Mutating a minibinder against a NIPSNAP family protein

An arginine on a loop just past a helix stood out at this site on the target, a NIPSNAP family protein from Microbacteriaceae. Nothing was measured in a lab: every structure and outcome here was computed.

Target sequence: MITIHLRYQIDPEQLDTFTEYGRRWIRLVNRLGGDHHGYFLPAEGDNDEAFALFSFPSLAAYEQYRRAAETDQECIDAYELVRGTGCIVRFERRFQTPLFGDAAVMGEPA

Starting binder, 63 residues: SNYGWYTPEELDIEIDLMVALFKLRKALEESPEGDEELRKAIREAIEIVEDAKMLLEERVRRR

In silico complex, binder last:
């Protein structure tokens, strides 16, 4: 299991565009065999920082997803949504081993 | 920061290369099955664009 951690610096004046970009990618990653954990948008503190997290069973599965996205019309449309807008000022991609919480423990009353 | 940072300009270039690949693969799909010369030329164009995209990704990773 590998988790892809995307860190974004965004243009705060274009948060609506970035939000739609994130909404599309949550669905697209899930459709293309991933498990998307969500986009995390500015709330308190810095107004130009956002994150996204999603997972694949392996780095090989992630690379297959990357190639599939290149031939998928909806993925191309999502990329074109931000093409030339500058709403993503920069971003970083990291690959990490996830440590998820125990759902049974989190779901039980104290 | 680590390698893998994309600038807005690099993101735009990668998007344009992906769109080019999408259109070339569509052209290959729509080309006449019996026209091997045309189909071969389209496949060669796809390979060149794929190589360019790999080069961009490598340069971003090394930074």
């Amino acid at each position: 299991m590998i988790t892809i951690h995307l860190r974004y610096q965004i243009d705060p004046e274009q948060l609506d565009t970035f939000t739609e970009y994130g909404r599309r990618w949550i669905r697209l990653v899930n459709r293309l065999g991933g498990d998307h954990h969500g986009y995390f948008l500015p709330a308190e503190g810095d107004n130009d920082e956002a994150f996204a997290l999603f997972s694949f069973p392996s780095l090989a599965a992630y690379e297959q997803y990357r190639r599939a996205a290149e031939t998928d019309q909806e993925c191309i449309d999502a990329y074109e949504l931000v093409r030339g807008t500058g709403c993503i000022v920069r971003f970083e991609r990291r690959f990490q081993t996830p440590l998820f919480g125990d759902a049974a423990v989190m779901g039980e009353p104290a | 920061s680590n390698y893998g940072w994309y600038t807005p300009e690099e993101l735009d270039i990668e998007i344009d290369l992906m769109v080019a690949l999408f259109k070339l693969r569509k052209a290959l799909e729509e080309s006449p099955e019996g026209d091997e010369e045309l189909r071969k030329a389209i496949r060669e164009a796809i390979e060149i664009v794929e190589d360019a995209k790999m080069l961009l990704e490598e340069r971003v990773r090394r930074r």

That arginine was the target's Arg83. The binder's first helix lay against it and the neighboring helical surface, its N-terminal loop ran along the target strand carrying Phe91, and its second helix faced target Arg66 and Glu70. Each variant was built on the best design so far, the incumbent, and compared with it.

1. Computed for I15L: weaker binding to the target. Ile15, in the binder's first helix, had packed against target Tyr79 and Arg83. With leucine, the complex could not be modelled reliably. The two residues are isomers, so the position may have been sensitive to where the side chain branches.

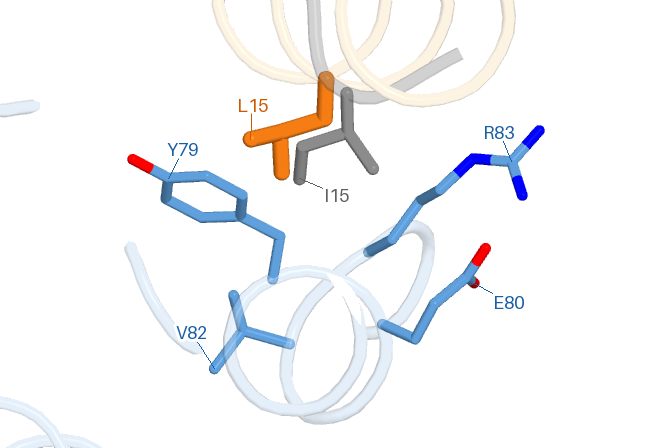
I15L beside target Tyr79, Glu80, Val82 and Arg83, with the old side chain gray, the new one orange and target residues blue. Only one of the repeated predictions is pictured each time, with dashes for its possible hydrogen bonds; only those that persist from model to model count as bonds in the text.

2. For the binder carrying R25F, association was predicted to be favored, making it the incumbent. Arg25, further along the first helix, had only grazed target Glu70 and Thr71, whereas phenylalanine packed against both. Binder Tyr3, Met18 and Leu21 also gained contacts. The ring probably covered the nonpolar parts of those target residues better than a flexible, charged chain.

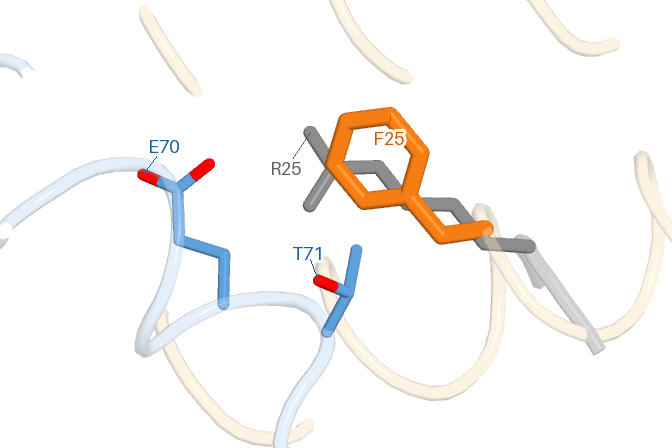
R25F with target Glu70 and Thr71.

3. The predicted verdict on Y3P was neutral, and the incumbent stayed. Tyr3, in the binder's loop, had rested on target Arg94, while proline just brushed Glu92 and Arg94. The tyrosine's packing apparently contributed little.

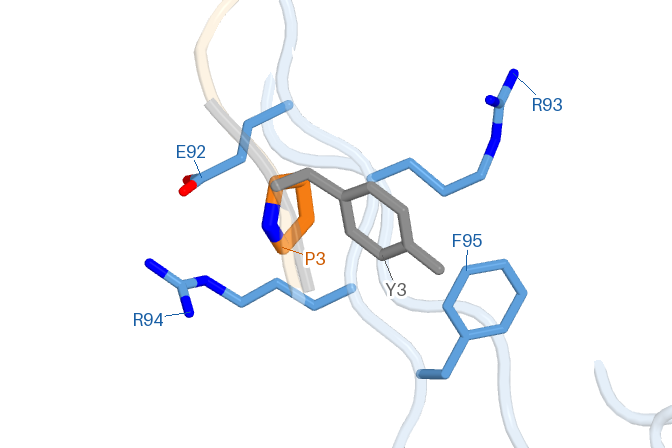
Y3P near target Glu92, Arg93, Arg94 and Phe95.

4. As for F22M, it was modelled to bind much more loosely. Binder Phe22 had sat against target Thr71, Asp72, Gln73 and Ile76, and methionine left no trustworthy bound structure. A flexible chain was probably a poor substitute for a broad, rigid ring on this patch.

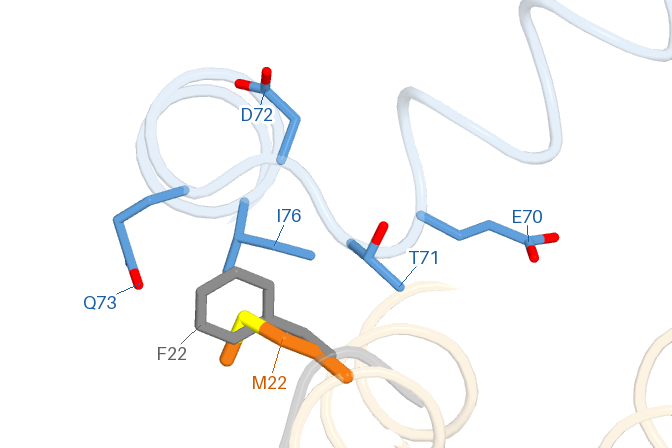
F22M among target Glu70, Thr71, Asp72, Gln73 and Ile76.

5. The computed call for M18D was that binding went down. Met18, midway along the binder's first helix, had packed on target Ala69, Glu70 and Tyr79. Aspartate kept only the Tyr79 packing and put a negative charge near Glu70, which also lost contact with binder Phe25. Repulsion and reduced nonpolar surface were the likely costs.

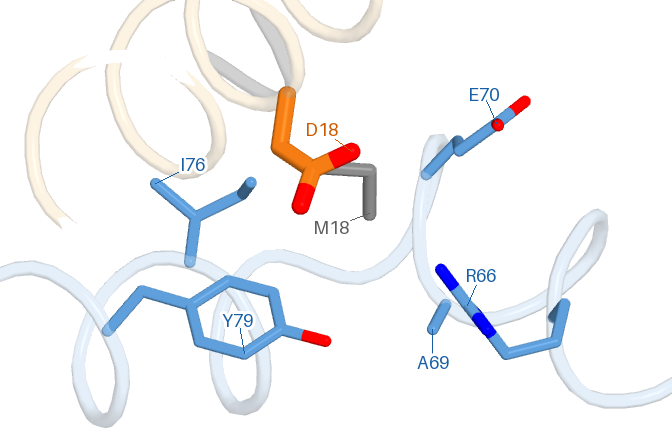
M18D with target Arg66, Ala69, Glu70, Ile76 and Tyr79.

6. The D16G/L21E variant was expected to bind far more weakly than the incumbent. Binder Asp16 had formed a salt bridge with target Arg83, and Leu21 had packed on target Glu70. No reliable docking remained. Glycine removes the charge and tends to destabilize helices, while glutamate could repel Glu70, so either or both may have been responsible.

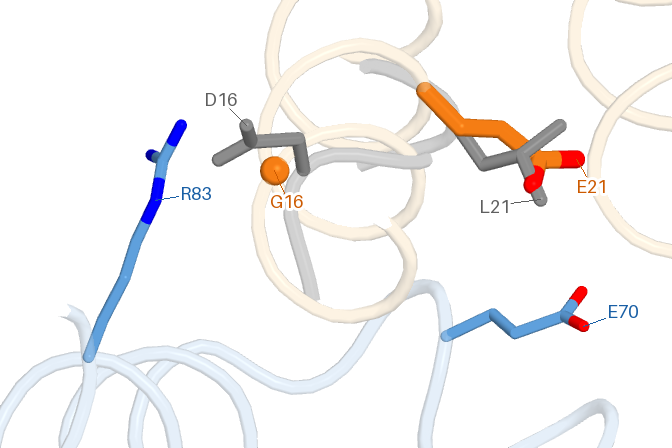
D16G/L21E with target Glu70 and Arg83.

7. Computed for E50N: weaker binding. Glu50, on the binder's second helix, had paired with target Arg67 despite lying near the like-charged Glu70. Asparagine made no lasting contact, and binder Tyr3, Leu11 and Met18 lost some packing. The salt bridge seemed to be worth more than the repulsion cost.

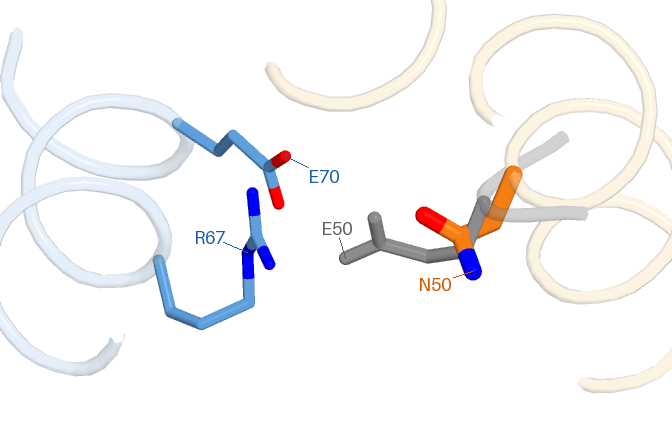
E50N with target Arg67 and Glu70.

8. With D12Y, predicted association was strongly disfavored. Asp12, early in the binder's first helix, had packed against target Arg83, formed a salt bridge with it and hydrogen-bonded to the Gly84 backbone. The tyrosine complex could not be placed with confidence, perhaps because the ring was too bulky to approach that loop.

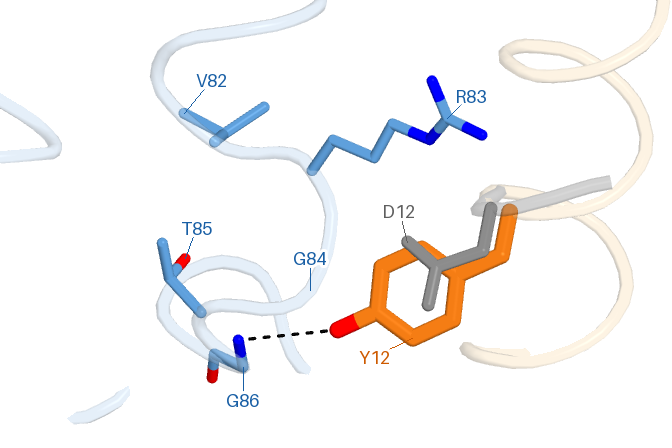
D12Y beside target Val82, Arg83, Gly84, Thr85 and Gly86.

9. The verdict on M18R/E50M was destabilizing for the modelled complex. Binder Arg18 kept methionine's packing on target Tyr79, but lost Ala69 and Glu70 and brought a positive charge near Arg66. Binder Met50 gave up the Arg67 salt bridge and hardly reached Glu70. Binder Asp12 also lost its salt bridge, and Leu21 and Phe25 their Glu70 packing. Both mutations plausibly contributed.

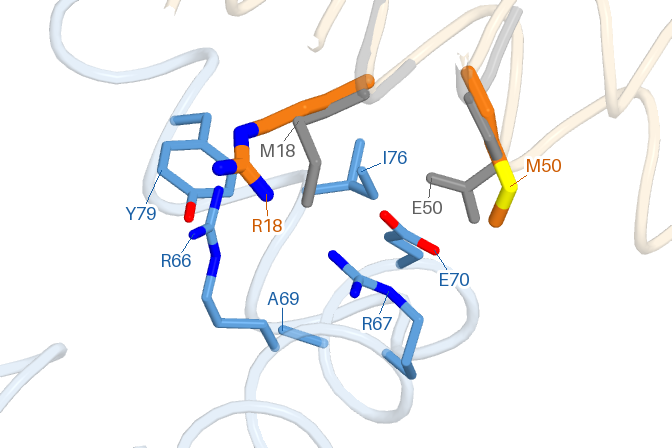
M18R/E50M with target Arg66, Arg67, Ala69, Glu70, Ile76 and Tyr79.

10. Regarding Y6F/F22L, the prediction was much looser binding. Tyr6, in the binder's loop, had packed on target Phe91 and shared a backbone hydrogen bond with it, while Phe22 had covered the patch around target Ile76. No dependable complex emerged. Phenylalanine could in principle keep Tyr6's contacts, so I suspected the lost ring at position 22, as with F22M, but Y6F was never tested alone.

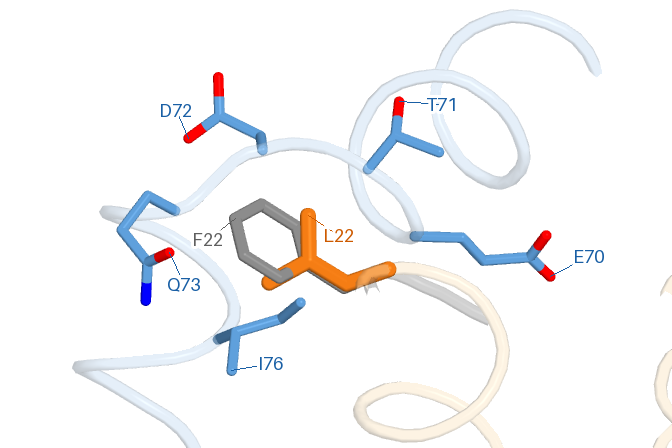
F22L with target Glu70, Thr71, Asp72, Gln73 and Ile76.

11. The call for L11I/D12N was that predicted binding went up, and both mutations were carried forward. Binder Ile11 kept leucine's packing on target Ile88 and Phe91 and added Arg90. Binder Asn12 gave up the Arg83 salt bridge but retained the packing there and the hydrogen bond to the Gly84 backbone. Together with D12Y, this suggested that compact size and hydrogen bonding mattered more than charge at position 12. Neither mutation could be credited alone.

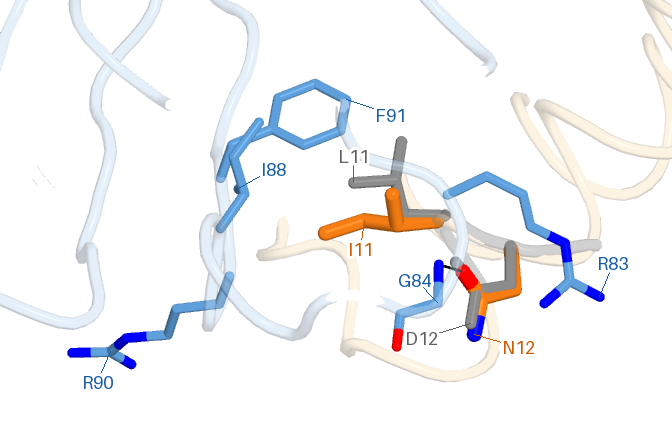
L11I/D12N with target Arg83, Gly84, Ile88, Arg90 and Phe91.

12. The I15K variant was expected to show far weaker binding. Replacing the binder's isoleucine against target Tyr79 and Arg83 again left the bound arrangement uncertain. Lysine probably added a partly buried charge beside Arg83 to the shape mismatch suspected with leucine.

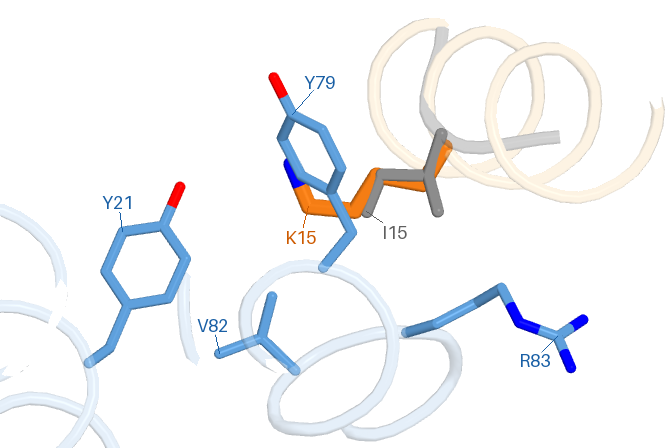
I15K with target Tyr21, Tyr79, Val82 and Arg83.

13. Computed for D16Q: weaker binding. Binder Gln16 lay against target Arg83 but could not reproduce aspartate's salt bridge, and binder Asn12 lost its packing on that arginine. With position 12 now neutral, Asp16 was probably needed to balance the charge.

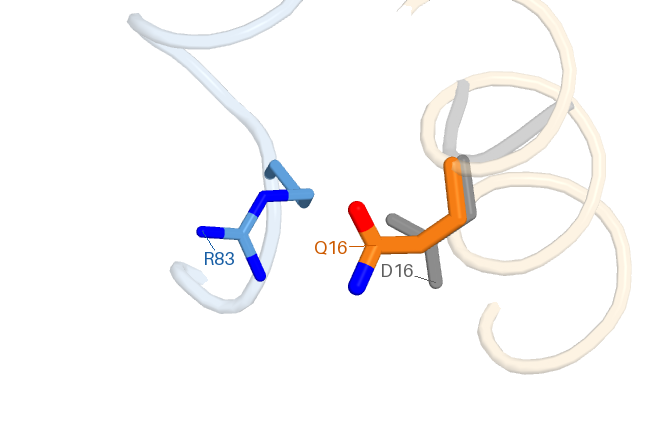
D16Q with target Arg83.

14. For the binder carrying M18I, modelled association was favored, and it became the incumbent. Isoleucine kept methionine's packing on target Glu70 and Tyr79 but lost Ala69, so the contacts did not explain the gain. A stiffer nonpolar side chain may have cost less to immobilize, while avoiding the charge clashes seen with aspartate and arginine.

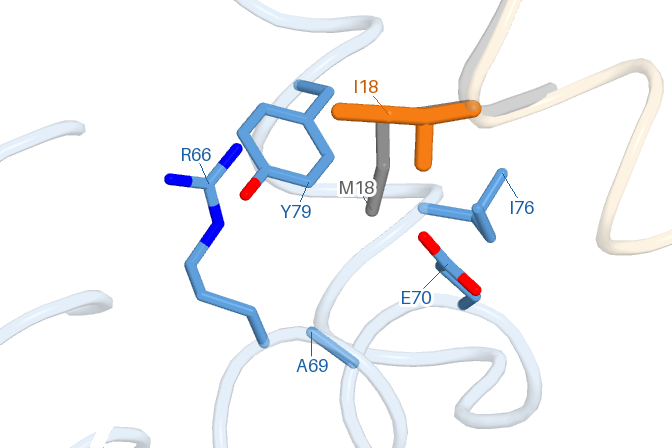
M18I with target Arg66, Ala69, Glu70, Ile76 and Tyr79.

15. The predicted verdict on G4E was strongly destabilizing. Gly4, in the binder's loop, had lightly touched target Phe91 and Glu92, and glutamate brushed only Glu92. Binder Tyr3 regained packing on target Arg94, but Asn2 lost its hydrogen bond to Arg90. These modest shifts hardly accounted for the large effect; the loop may have needed a backbone shape that glycine adopts easily.

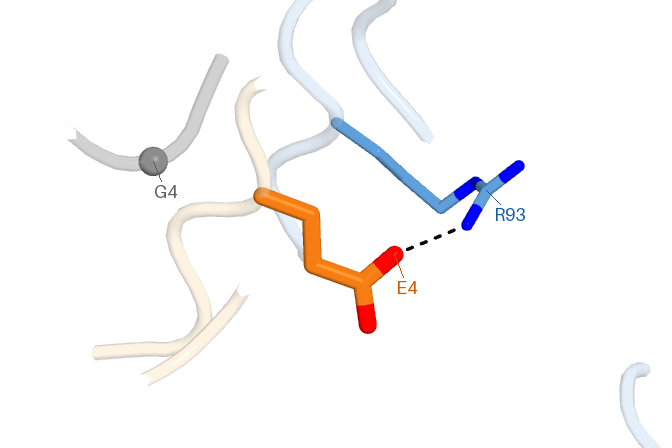
G4E near target Arg93.

16. As for S1L/I15L, it was modelled to bind much more loosely. The backbone of binder Ser1 had hydrogen-bonded to target Arg90, whereas Leu1 held no consistent contact. Leu15 still packed on target Tyr79 and Arg83, and binder Val19 reached Arg83. However, binder Asn12 lost its hold on Arg83 and Gly84, and Ile18 lost Glu70. Leucine at position 15 may have shifted the helix, though the share due to S1L was unresolved.

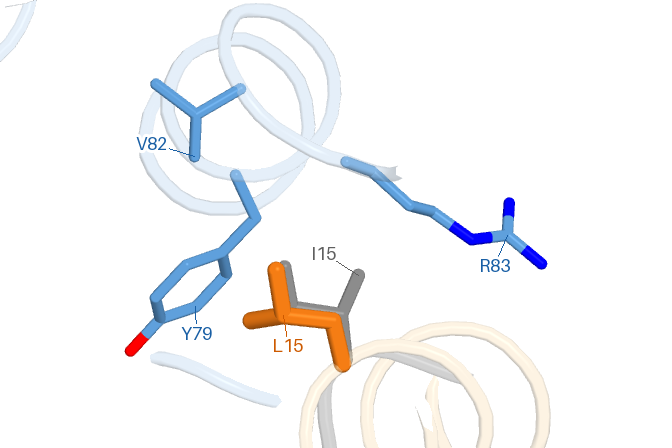
I15L with target Tyr79, Val82 and Arg83.

17. The computed call for Y3E/L21V was that binding went up, giving a new incumbent. Binder Glu3 only skimmed target Glu92, as tyrosine had, and Val21 packed on target Glu70, as leucine had. The visible gain was elsewhere, a salt bridge from binder Glu14 to target Arg93. A small repositioning could have allowed it, but the two mutations were not separated.

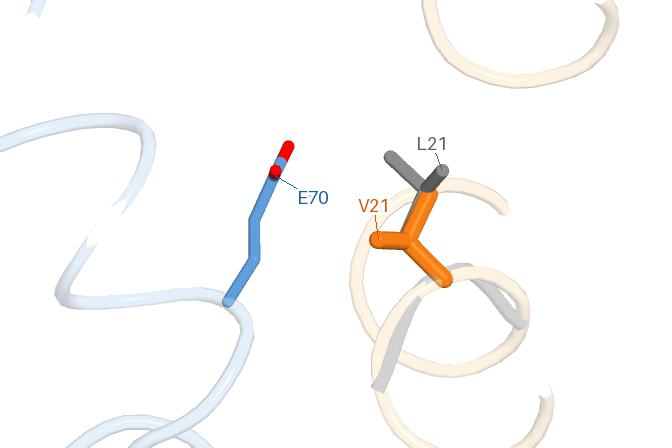
L21V with target Glu70.

18. The D51N variant was expected to bind on par with the incumbent and was not kept. Neither aspartate nor asparagine at this position in the binder's second helix made a persistent target contact, which probably explained why the charge made little difference.

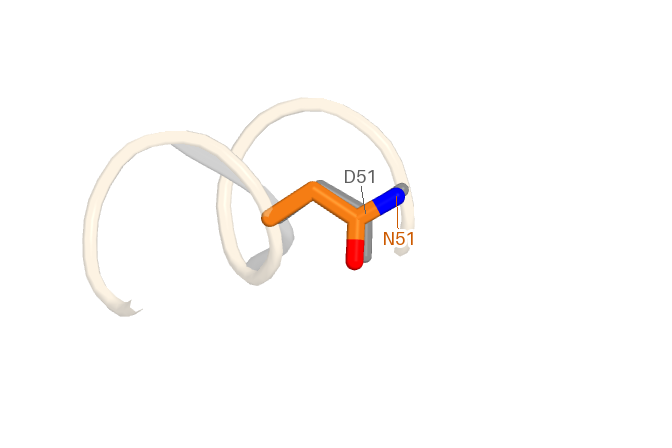
D51N, with no target residue close enough to draw.

19. Computed for K53R: essentially unaltered binding, so lysine stayed. On the binder's second helix, both side chains formed a salt bridge with target Glu70 while lying near the like-charged Arg66. Arginine apparently preserved the same balance of attraction and repulsion.

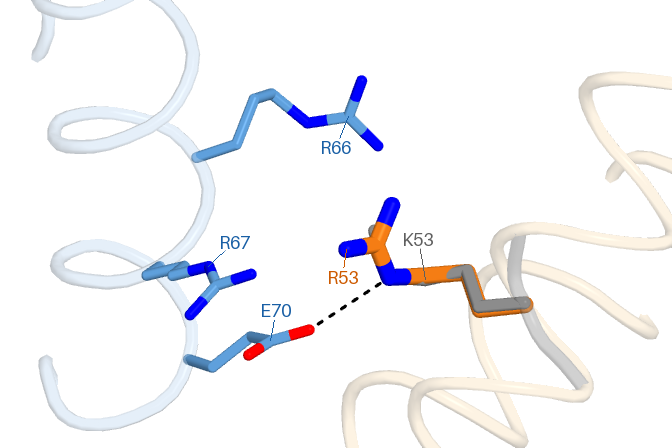
K53R with target Arg66, Arg67 and Glu70.

The best design was the one from variant 17, carrying Y3E/L11I/D12N/M18I/L21V/R25F. Its interface was modelled with confidence, and its predicted binding was far better than the starting binder's.

Final binder: SNEGWYTPEEINIEIDLIVAVFKLFKALEESPEGDEELRKAIREAIEIVEDAKMLLEERVRRR

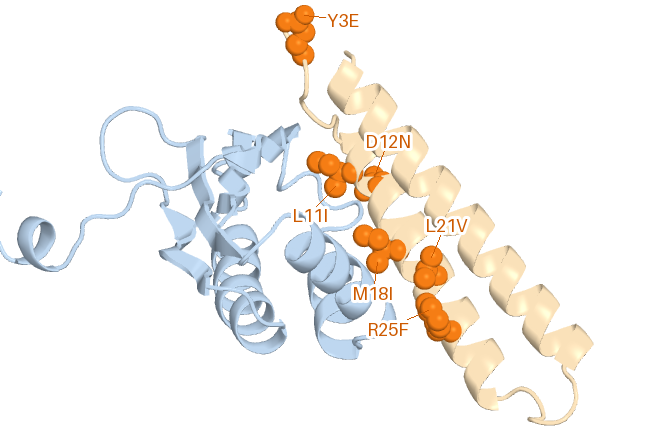
The final complex, with the target pale blue, the binder pale orange and side chains that differ from the start as orange spheres.

Overall, the predictions favored a nonpolar face on the binder's first helix: isoleucines at positions 15 and 18 against target Tyr79, Phe22 over Thr71, Gln73 and Ile76, and Phe25 on Thr71. Binder Ile11 and Val21 also suited this face, though each arrived with another mutation. At the target's Arg83 loop, they favored Asp16 for the salt bridge and a small hydrogen-bonding residue at position 12 for the Gly84 backbone.

Around that core, the preferred binder kept Gly4, with Trp5 and Tyr6 along the target's Phe91 strand, and Glu50 opposite target Arg67. Binder Glu14 and Glu57 paired with target Arg66 but were never mutated. Positions 3 and 51 tolerated the changes tried, and position 53 accepted lysine or arginine.

The predictions argued against charge at binder positions 15 and 18, leucine at 15, a bulky ring at 12, losing the ring at 22, replacing Gly4 with glutamate, and neutralizing Asp16 or Glu50.